Researcher: The target is the DUF6457 domain-containing protein from Demequina: MTEPATLDDWTAAVEAALGLAPGTVDTDAVLDLVREVAHGVMRPAGPIAAYLVGYAAGAARTDPHDGILAVEELVNGWESP

The starting antibody Fv, numbered sequentially along each chain, is: VH: QVQLQQSGAELVRPGTSVKVSCKASGYTFKYLVIQWIKQRPGQGLEWIGVIYPKFDKIDYNANFKGKATLTADKSSSIVYMQLSSLTSDDSAVYFCARIDVALGYAFAYWGQGTTLTVSS VL: DVVMTQTPLSLPVSLGDQASISCSSSQSVLNGFGINQLHWYLQKPGQSPKLLIYKASDRLSGVPDRFSGSGSGTYFTLKISRVEAEDLGVYFCSQSLFRPYTFGGGTKLEIK

Predicted structure:
Amino acid sequence: MTEPATLDDWTAAVEAALGLAPGTVDTDAVLDLVREVAHGVMRPAGPIAAYLVGYAAGAARTDPHDGILAVEELVNGWESP
Amino acid sequence: QVQLQQSGAELVRPGTSVKVSCKASGYTFKYLVIQWIKQRPGQGLEWIGVIYPKFDKIDYNANFKGKATLTADKSSSIVYMQLSSLTSDDSAVYFCARIDVALGYAFAYWGQGTTLTVSS
Amino acid sequence: DVVMTQTPLSLPVSLGDQASISCSSSQSVLNGFGINQLHWYLQKPGQSPKLLIYKASDRLSGVPDRFSGSGSGTYFTLKISRVEAEDLGVYFCSQSLFRPYTFGGGTKLEIK
């Protein structure tokens, strides 16, 4: 009987399947991003923002934390009535 | 308006250390990301590294590993660069700067520069 | 590291002349979106560099239209159609596609 897979186990499996180095994702930063976008914009926007951040970082060869912070800043200005 | 204010000029002796500050104003702290750039007289510009205070993340140009140390005081929106084991080659103007992701990761905002003179 | 090479190193002009500055990179700076992560800065004496052109050809707000950038991949040009006194200083190109980020050696635009 195997123990239940952890989020870390799942994440590592996805990284391996995609040919990414172990630890490519900063899980805490991505989860925080999704939470901020979901609360400041709407829930479906969270996963979309995470996808776009990852895509931008890959194509522009930049650190995904740049995109995370840029999107979080955008959320901060979005809530204007 | 994002503004980056740097500490004043430093005149120091070889073999010592110096700490330069960069204070961000007009900007929400949690989005702070600070780049450091060296300019020697008559020379080009060299990227030293970047600090992401929210994530405690630092990336250095390999040429500056062991020379430069970046730190941040999150409560005051101040970032520091310490230069160690100073030599005359470290005499330069040091800039802090911020990139703008929407501008293709260009250095859109620059501090006024801090002149460091290493003299015996 | 991506080497950025600027020519000329010094560009003497008369006011009203056209000026042209070249920048080449040792690797393509065209990203996966087809955007050139190549930028131009002006540094006036005693000042910090200031961004003029980003993404090879886009002028920053407030930059006069006499400045134009062109090129793609490994070769880029900055042109000034009619040089004014405020345009004098040192111009740098830079790339932001590969860390460490790198800069050209500079081109001094000066009066003959």
């Amino acid at each position: 009987m195997t123990e239940p897979a952890t989020l870390d186990d799942w994440t590592a499996a996805v990284e391996a399947a995609l040919g990414l180095a172990p630890g490519t994702v900063d899980t805490d930063a991505v989860l925080d991003l999704v939470r901020e976008v979901a609360h400041g914009v709407m829930r479906p926007a969270g996963p979309i923002a995470a996808y776009l951040v990852g895509y931008a970082a890959g194509a522009a060869r930049t650190d995904p934390h740049d995109g995370i912070l840029a999107v979080e800043e955008l959320v901060n200005g979005w809530e204007s009535p | 308006q994002v503004q980056l204010q740097q500490s004043g000029a430093e005149l120091v002796r070889p073999g010592t250390s110096v700490k330069v500050s960069c204070k961000a104003s007009g900007y929400t702290f949690k989005y702070l990301v600070i780049q450091w750039i060296k300019q020697r007289p008559g020379q080009g510009l060299e990227w030293i590294g970047v600090i992401y205070p929210k994530f405690d993340k630092i990336d250095y140009n390999a040429n500056f590993k062991g020379k430069a140390t970046l730190t941040a005081d999150k409560s005051s929106s101040i970032v520091y660069m310490q230069l160690s084991s100073l030599t005359s080659d470290d005499s330069a103007v040091y800039f802090c700067a911020r990139i703008d992701v929407a501008l293709g990761y260009a250095f859109a905002y620059w501090g006024q520069g801090t002149t460091l003179t290493v003299s015996s | 590291d991506v080497v950025m090479t600027q020519t000329p190193l010094s560009l003497p002009v008369s006011l009203g002349d056209q000026a042209s500055i070249s920048c080449s990179s040792s690797q393509s700076v065209l990203n996966g979106f087809g955007i050139n992560q190549l930028h131009w800065y002006l540094q006036k004496p005693g000042q910090s560099p200031k961004l003029l052109i980003y993404k090879a050809s886009d002028r920053l707000s407030g930059v006069p239209d006499r400045f134009s950038g062109s090129g793609s991949g490994t070769y880029f040009t900055l042109k000034i159609s009619r040089v004014e006194a405020e345009d004098l200083g040192v111009y740098f190109c830079s790339q932001s596609l590969f860390r460490p980020y790198t800069f050209g050696g500079g081109t001094k635009l000066e009066i003959k």

Modeller: Every structure and every effect on binding here comes from computation, not experiment.

Researcher: Do heavy-chain V33P, Y52Q and F55V together sacrifice binding strength?

Modeller: Yes, predicted strength falls sharply, and the mutant has no reliable pose. In the starting design, heavy-chain Tyr52 hydrogen-bonds to target Asp66, Phe55 rests against target Ala29, His65 and Leu69, and Val33 only grazes the surface. Losing two CDR-H2 rings probably costs packing, though proline could also distort the backbone.

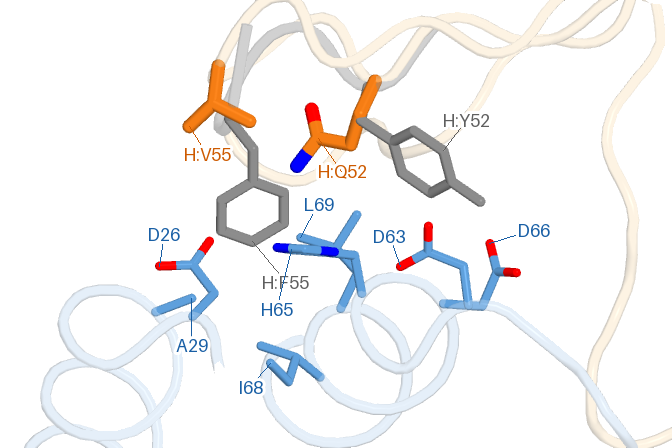
Heavy-chain Y52Q and F55V, overlaid on the earlier pose near target His65, Asp66 and Leu69, with old side chains gray, new ones orange and target residues blue. Here and below, any dashes link polar atoms that lie close in one sampled model; the text follows the consensus of the predictions, so the two can differ.

Researcher: Where does light-chain L97Y stand relative to the starting design?

Modeller: Ahead in predicted binding, so it becomes the incumbent. Like leucine, this CDR-L3 tyrosine lies against target Ala60 and Arg61, while light-chain Gln37 gains a hydrogen bond to that alanine's backbone. The ring may fit better where the target's helix turns into a loop.

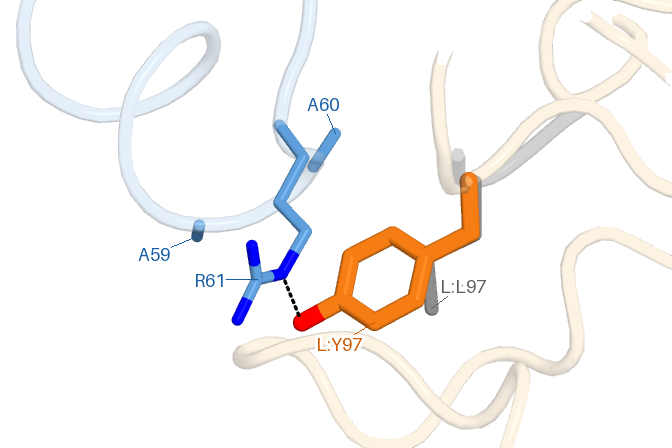
Light-chain L97Y beside target Ala59, Ala60 and Arg61.

Researcher: Do heavy-chain F29Y and V33A with light-chain F33L help or hurt?

Modeller: Neither, by prediction, so the incumbent stays. Heavy-chain position 29 makes no lasting contact either way, and 33 remains marginal. Light-chain Leu33 keeps target Tyr55 and Ala59 but loses Ala56, perhaps offset by new contacts such as heavy-chain Phe55 against target Ile68.

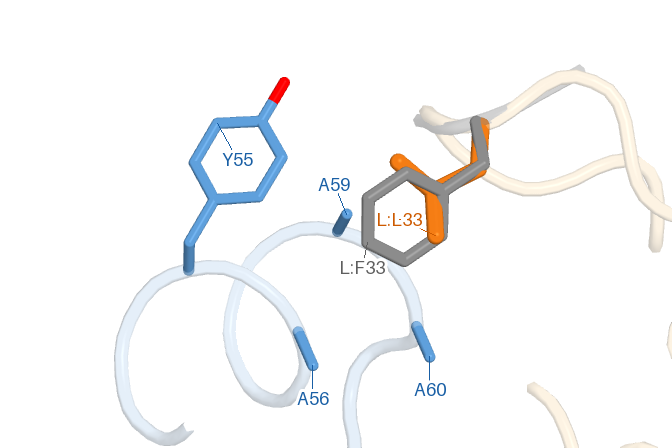
Light-chain F33L beside target Tyr55, Ala56 and Ala59.

Researcher: Is the mutant with heavy-chain Y31F and F55I and light-chain Y97W a better binder?

Modeller: No, it is predicted to be much poorer, with no dependable pose. All three edits alter contacting rings, including heavy-chain Tyr31, which lies across target Glu72, Glu73 and Asn76. The contacts cannot tell us which matters most.

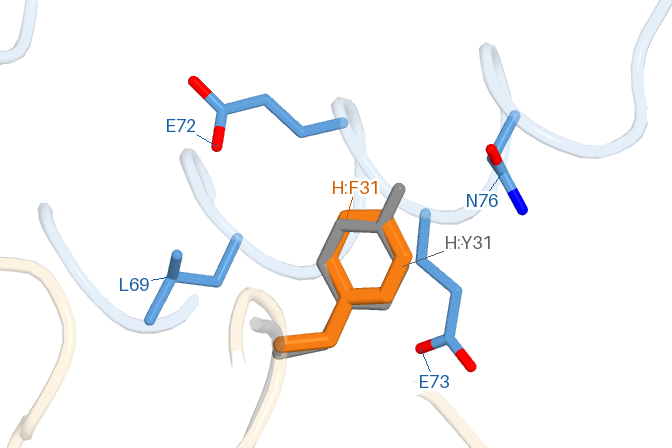
Heavy-chain Y31F near target Glu72, Glu73 and Asn76.

Researcher: Do heavy-chain Y31L and V33A with light-chain F33L sacrifice strength?

Modeller: No, modelled strength is roughly preserved, and the incumbent stays. Heavy-chain Leu31 retains only target Glu72, Ala33 remains peripheral, and light-chain Leu33 again gives up target Ala56. Heavy-chain Tyr52 and Phe55 add packing on target Leu69 and Ile68, which may compensate. A ring at heavy-chain 31 seems dispensable in this combination.

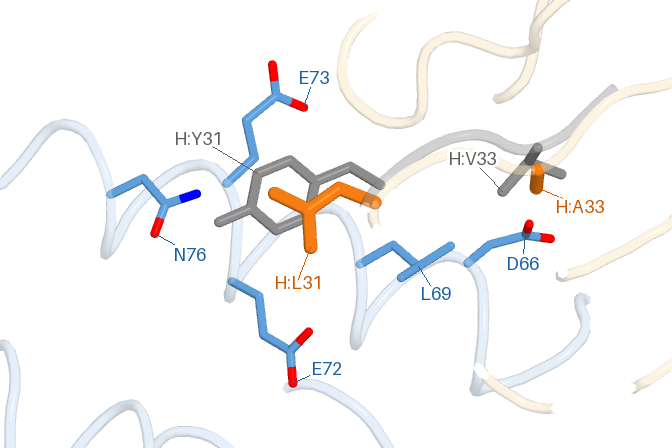
Heavy-chain Y31L and V33A near target Asp66, Leu69 and Glu72.

Researcher: Where does light-chain N31I stand against the incumbent?

Modeller: Behind, in predicted binding. Isoleucine touches target Ala60 as asparagine does, but neighbouring light-chain Gly32 loses its backbone hydrogen bond to target Ala59, and light-chain Phe33 loses target Ala56. The branched, nonpolar side chain probably shifts CDR-L1.

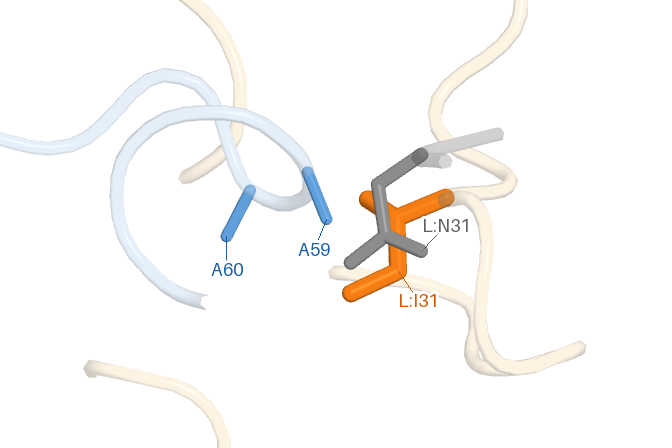
Light-chain N31I beside target Ala59 and Ala60.

Researcher: Does heavy-chain Y105W with light-chain S96L and Y97E help or hurt?

Modeller: It hurts predicted binding badly. Heavy-chain Trp105, in CDR-H3, lacks tyrosine's hydrogen bond to target Thr62. Light-chain Glu97 forms a salt bridge with target Arg61 but abandons Ala60, and light-chain Leu96 loses serine's faint touch there. The new charge pair apparently cannot repay the combined losses.

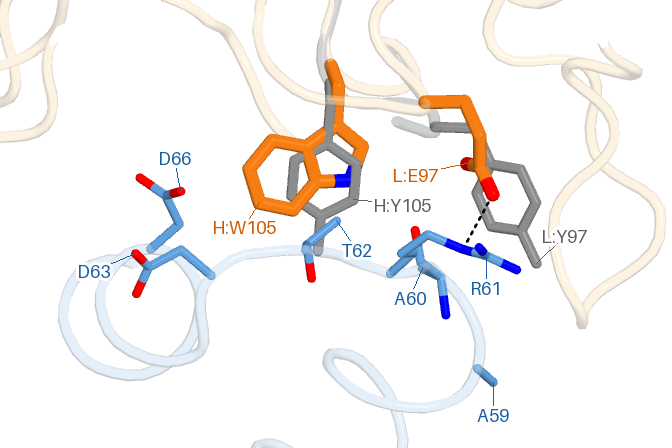
Heavy-chain Y105W and light-chain Y97E around target Ala60, Arg61, Thr62 and Asp66.

Researcher: Is light-chain F98E a better binder than the incumbent?

Modeller: No, it is expected to be poorer. Phenylalanine's packing against target Arg61 gives way to a salt bridge, while heavy-chain Tyr105 and light-chain Gln37 lose contacts with target Ala60. An exposed ion pair competes with water, so a ring against the arginine may be worth more.

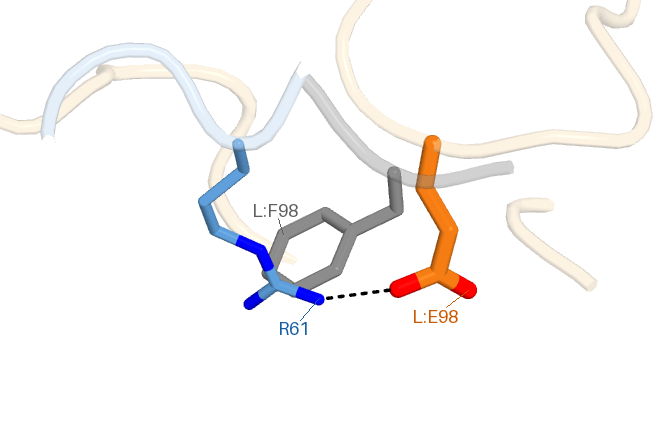
Light-chain F98E beside target Arg61.

Researcher: Does heavy-chain V101D with light-chain F33M and Q37E sacrifice strength?

Modeller: Yes, the computed loss is large. Where valine packs against target Asp66, heavy-chain Asp101 brings a second negative charge. Light-chain Met33 holds only target Ala59, and light-chain Glu37 loses the hydrogen bond to target Ala60, since a carboxylate cannot donate one. Repulsion is plausible, but no edit is isolated.

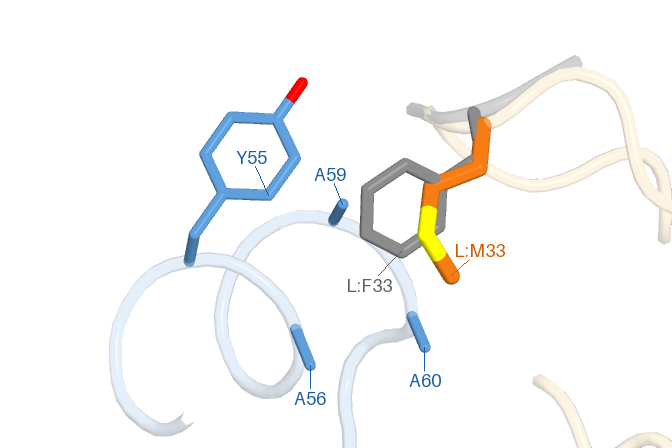
Light-chain F33M near target Tyr55, Ala56 and Ala59.

Researcher: Where does light-chain Y97W alone stand?

Modeller: Behind the incumbent, by prediction. Tryptophan keeps target Ala60 and Arg61 and adds Ala59, but light-chain Gln37 loses its hold on that Ala60. Tyrosine now outranks both leucine and tryptophan, suggesting that fit matters more than bulk here.

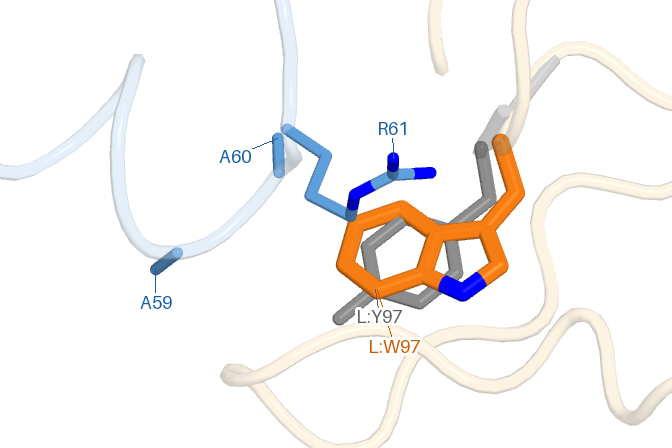
Light-chain Y97W beside target Ala59, Ala60 and Arg61.

Researcher: Does light-chain N31Y help or hurt?

Modeller: It hurts greatly in the model. The ring reaches target Ala59 as well as Ala60, yet the backbone hydrogen bond from light-chain Gly32 disappears, as it does with isoleucine. Compact, polar asparagine seems to let this loop sit close.

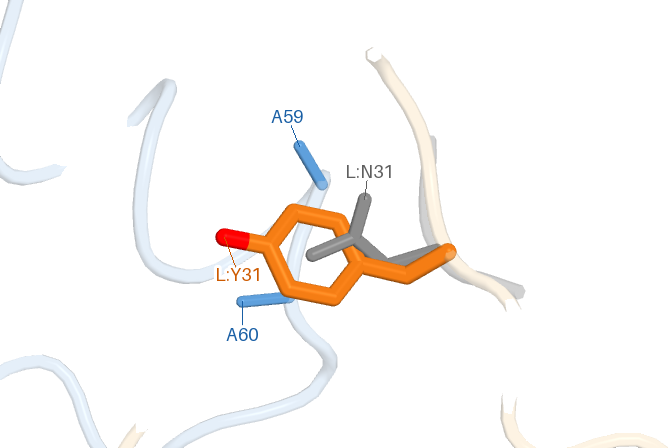
Light-chain N31Y beside target Ala59 and Ala60.

Researcher: Is heavy-chain Y31F with light-chain G32M and Q37L a better binder?

Modeller: No, it is predicted to be far poorer. Heavy-chain Phe31 keeps tyrosine's packing. Light-chain Met32 trades the backbone hydrogen bond with target Ala59 for simple contact, and light-chain Leu37 loses the bond to target Ala60. Glycine may allow a backbone shape that methionine resists, although the three edits are entangled.

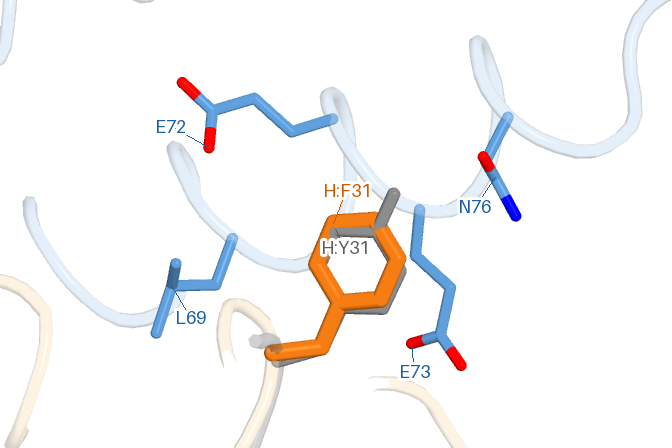
Heavy-chain Y31F alongside target Glu72, Glu73 and Asn76.

Researcher: Does heavy-chain Y52K sacrifice strength?

Modeller: Yes, predicted strength drops. Lysine pairs with target Asp63 and Asp66, but tyrosine's packing there and on His65 goes. Heavy-chain Lys57 and light-chain Arg99 also lose their salt bridges to those aspartates, so the new charge appears merely to displace existing partners.

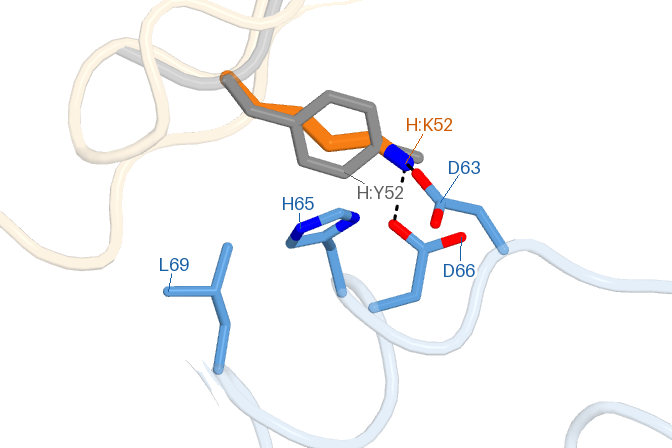
Heavy-chain Y52K among target Asp63, His65 and Asp66.

Researcher: Where does heavy-chain V33A with light-chain F33L and Q37A stand?

Modeller: Ahead in predicted binding, and all three edits enter the incumbent. Heavy-chain Ala33 stays marginal, light-chain Leu33 keeps target Tyr55 and Ala59, and light-chain Ala37 lets go of target Ala60, so that hydrogen bond is dispensable here. Heavy-chain Tyr52 and Phe55 gain target Leu69 and Ile68. Smaller side chains may let the Fv settle, but those gains also appear in a level mutant, so contacts don't fully explain this.

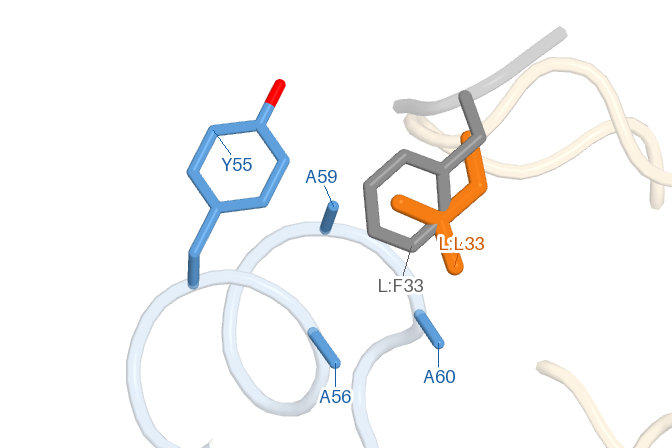
Light-chain F33L against target Tyr55, Ala56 and Ala59.

Researcher: Do heavy-chain Y27W and Y105H with light-chain F98Y help or hurt?

Modeller: They help predicted binding, and all are carried forward. Heavy-chain His105 still packs on target Thr62 and Asp66, but the hydrogen bond moves from the threonine to the aspartate. Heavy-chain Trp27 brushes target Glu73, where tyrosine has no stable contact in the preceding design, and light-chain Tyr98 keeps a ring on target Arg61. Histidine may suit the acidic neighbour, but the credit belongs to the set.

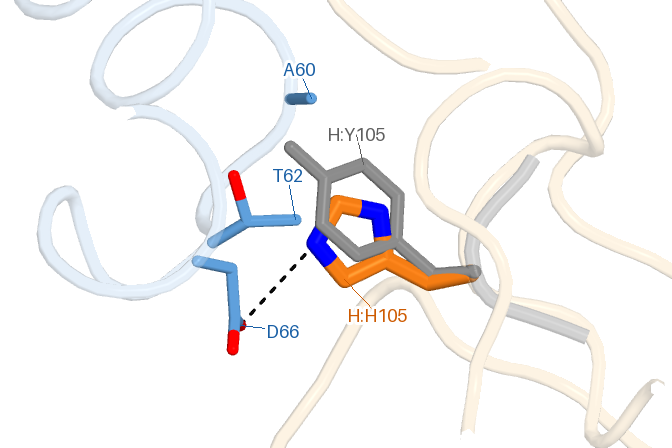
Heavy-chain Y105H near target Ala60, Thr62 and Asp66.

Researcher: Is heavy-chain Y31F and R98F with light-chain L33F a better binder than this incumbent?

Modeller: No, it is modelled as much poorer. Heavy-chain Phe31 preserves its packing and light-chain Phe33 adds target Ala56 and Ala60, but heavy-chain Phe98 loses arginine's salt bridge to target Glu73 and makes no lasting contact. That is a likely cause, though Y31F appears only in much poorer mutants and is never tested alone.

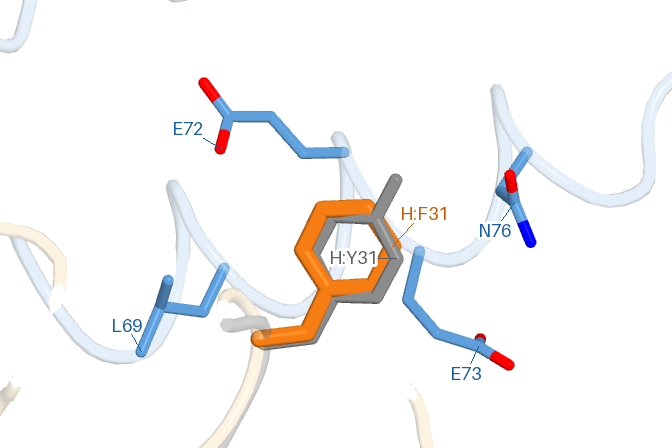
Heavy-chain Y31F facing target Glu72, Glu73 and Asn76.

Researcher: Which design is best overall?

Modeller: The incumbent, carrying heavy-chain Y27W, V33A and Y105H and light-chain F33L, Q37A, L97Y and F98Y. It has a confidently modelled interface and is predicted to bind far better than the start.

Its sequence is: VH: QVQLQQSGAELVRPGTSVKVSCKASGWTFKYLAIQWIKQRPGQGLEWIGVIYPKFDKIDYNANFKGKATLTADKSSSIVYMQLSSLTSDDSAVYFCARIDVALGHAFAYWGQGTTLTVSS VL: DVVMTQTPLSLPVSLGDQASISCSSSQSVLNGLGINALHWYLQKPGQSPKLLIYKASDRLSGVPDRFSGSGSGTYFTLKISRVEAEDLGVYFCSQSYYRPYTFGGGTKLEIK

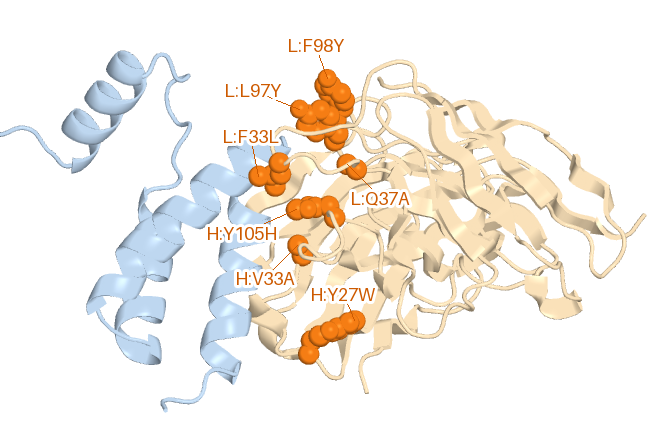
The final complex, with the target pale blue, the binder pale orange and side chains that differ from the start as orange spheres.

Researcher: What does this target want from a binder?

Modeller: The predictions favor rings at heavy-chain 52 and 55, over the target helix spanning His65 to Leu69. They favor keeping positive charges on the acidic surface: heavy-chain Lys54 with target Asp32 and Glu72, Lys57 with target Asp63, and Arg98 with target Glu73. Near target Asp66, the best design uses nonpolar heavy-chain Val101 and hydrogen-bonding His105, while heavy-chain Tyr31 covers target Glu72 to Asn76.

On the light chain, they favor tyrosines at 97 and 98 against target Arg61, and compact Asn31 and Gly32 preserving the backbone bond to target Ala59. Leucine at light-chain 33 and alanines at light-chain 37 and heavy-chain 33 work as a set.

They argue against bulk at light-chain 31 or 32, tryptophan at light-chain 97, an acid beside target Asp66, and trading a well-packed ring for a salt bridge.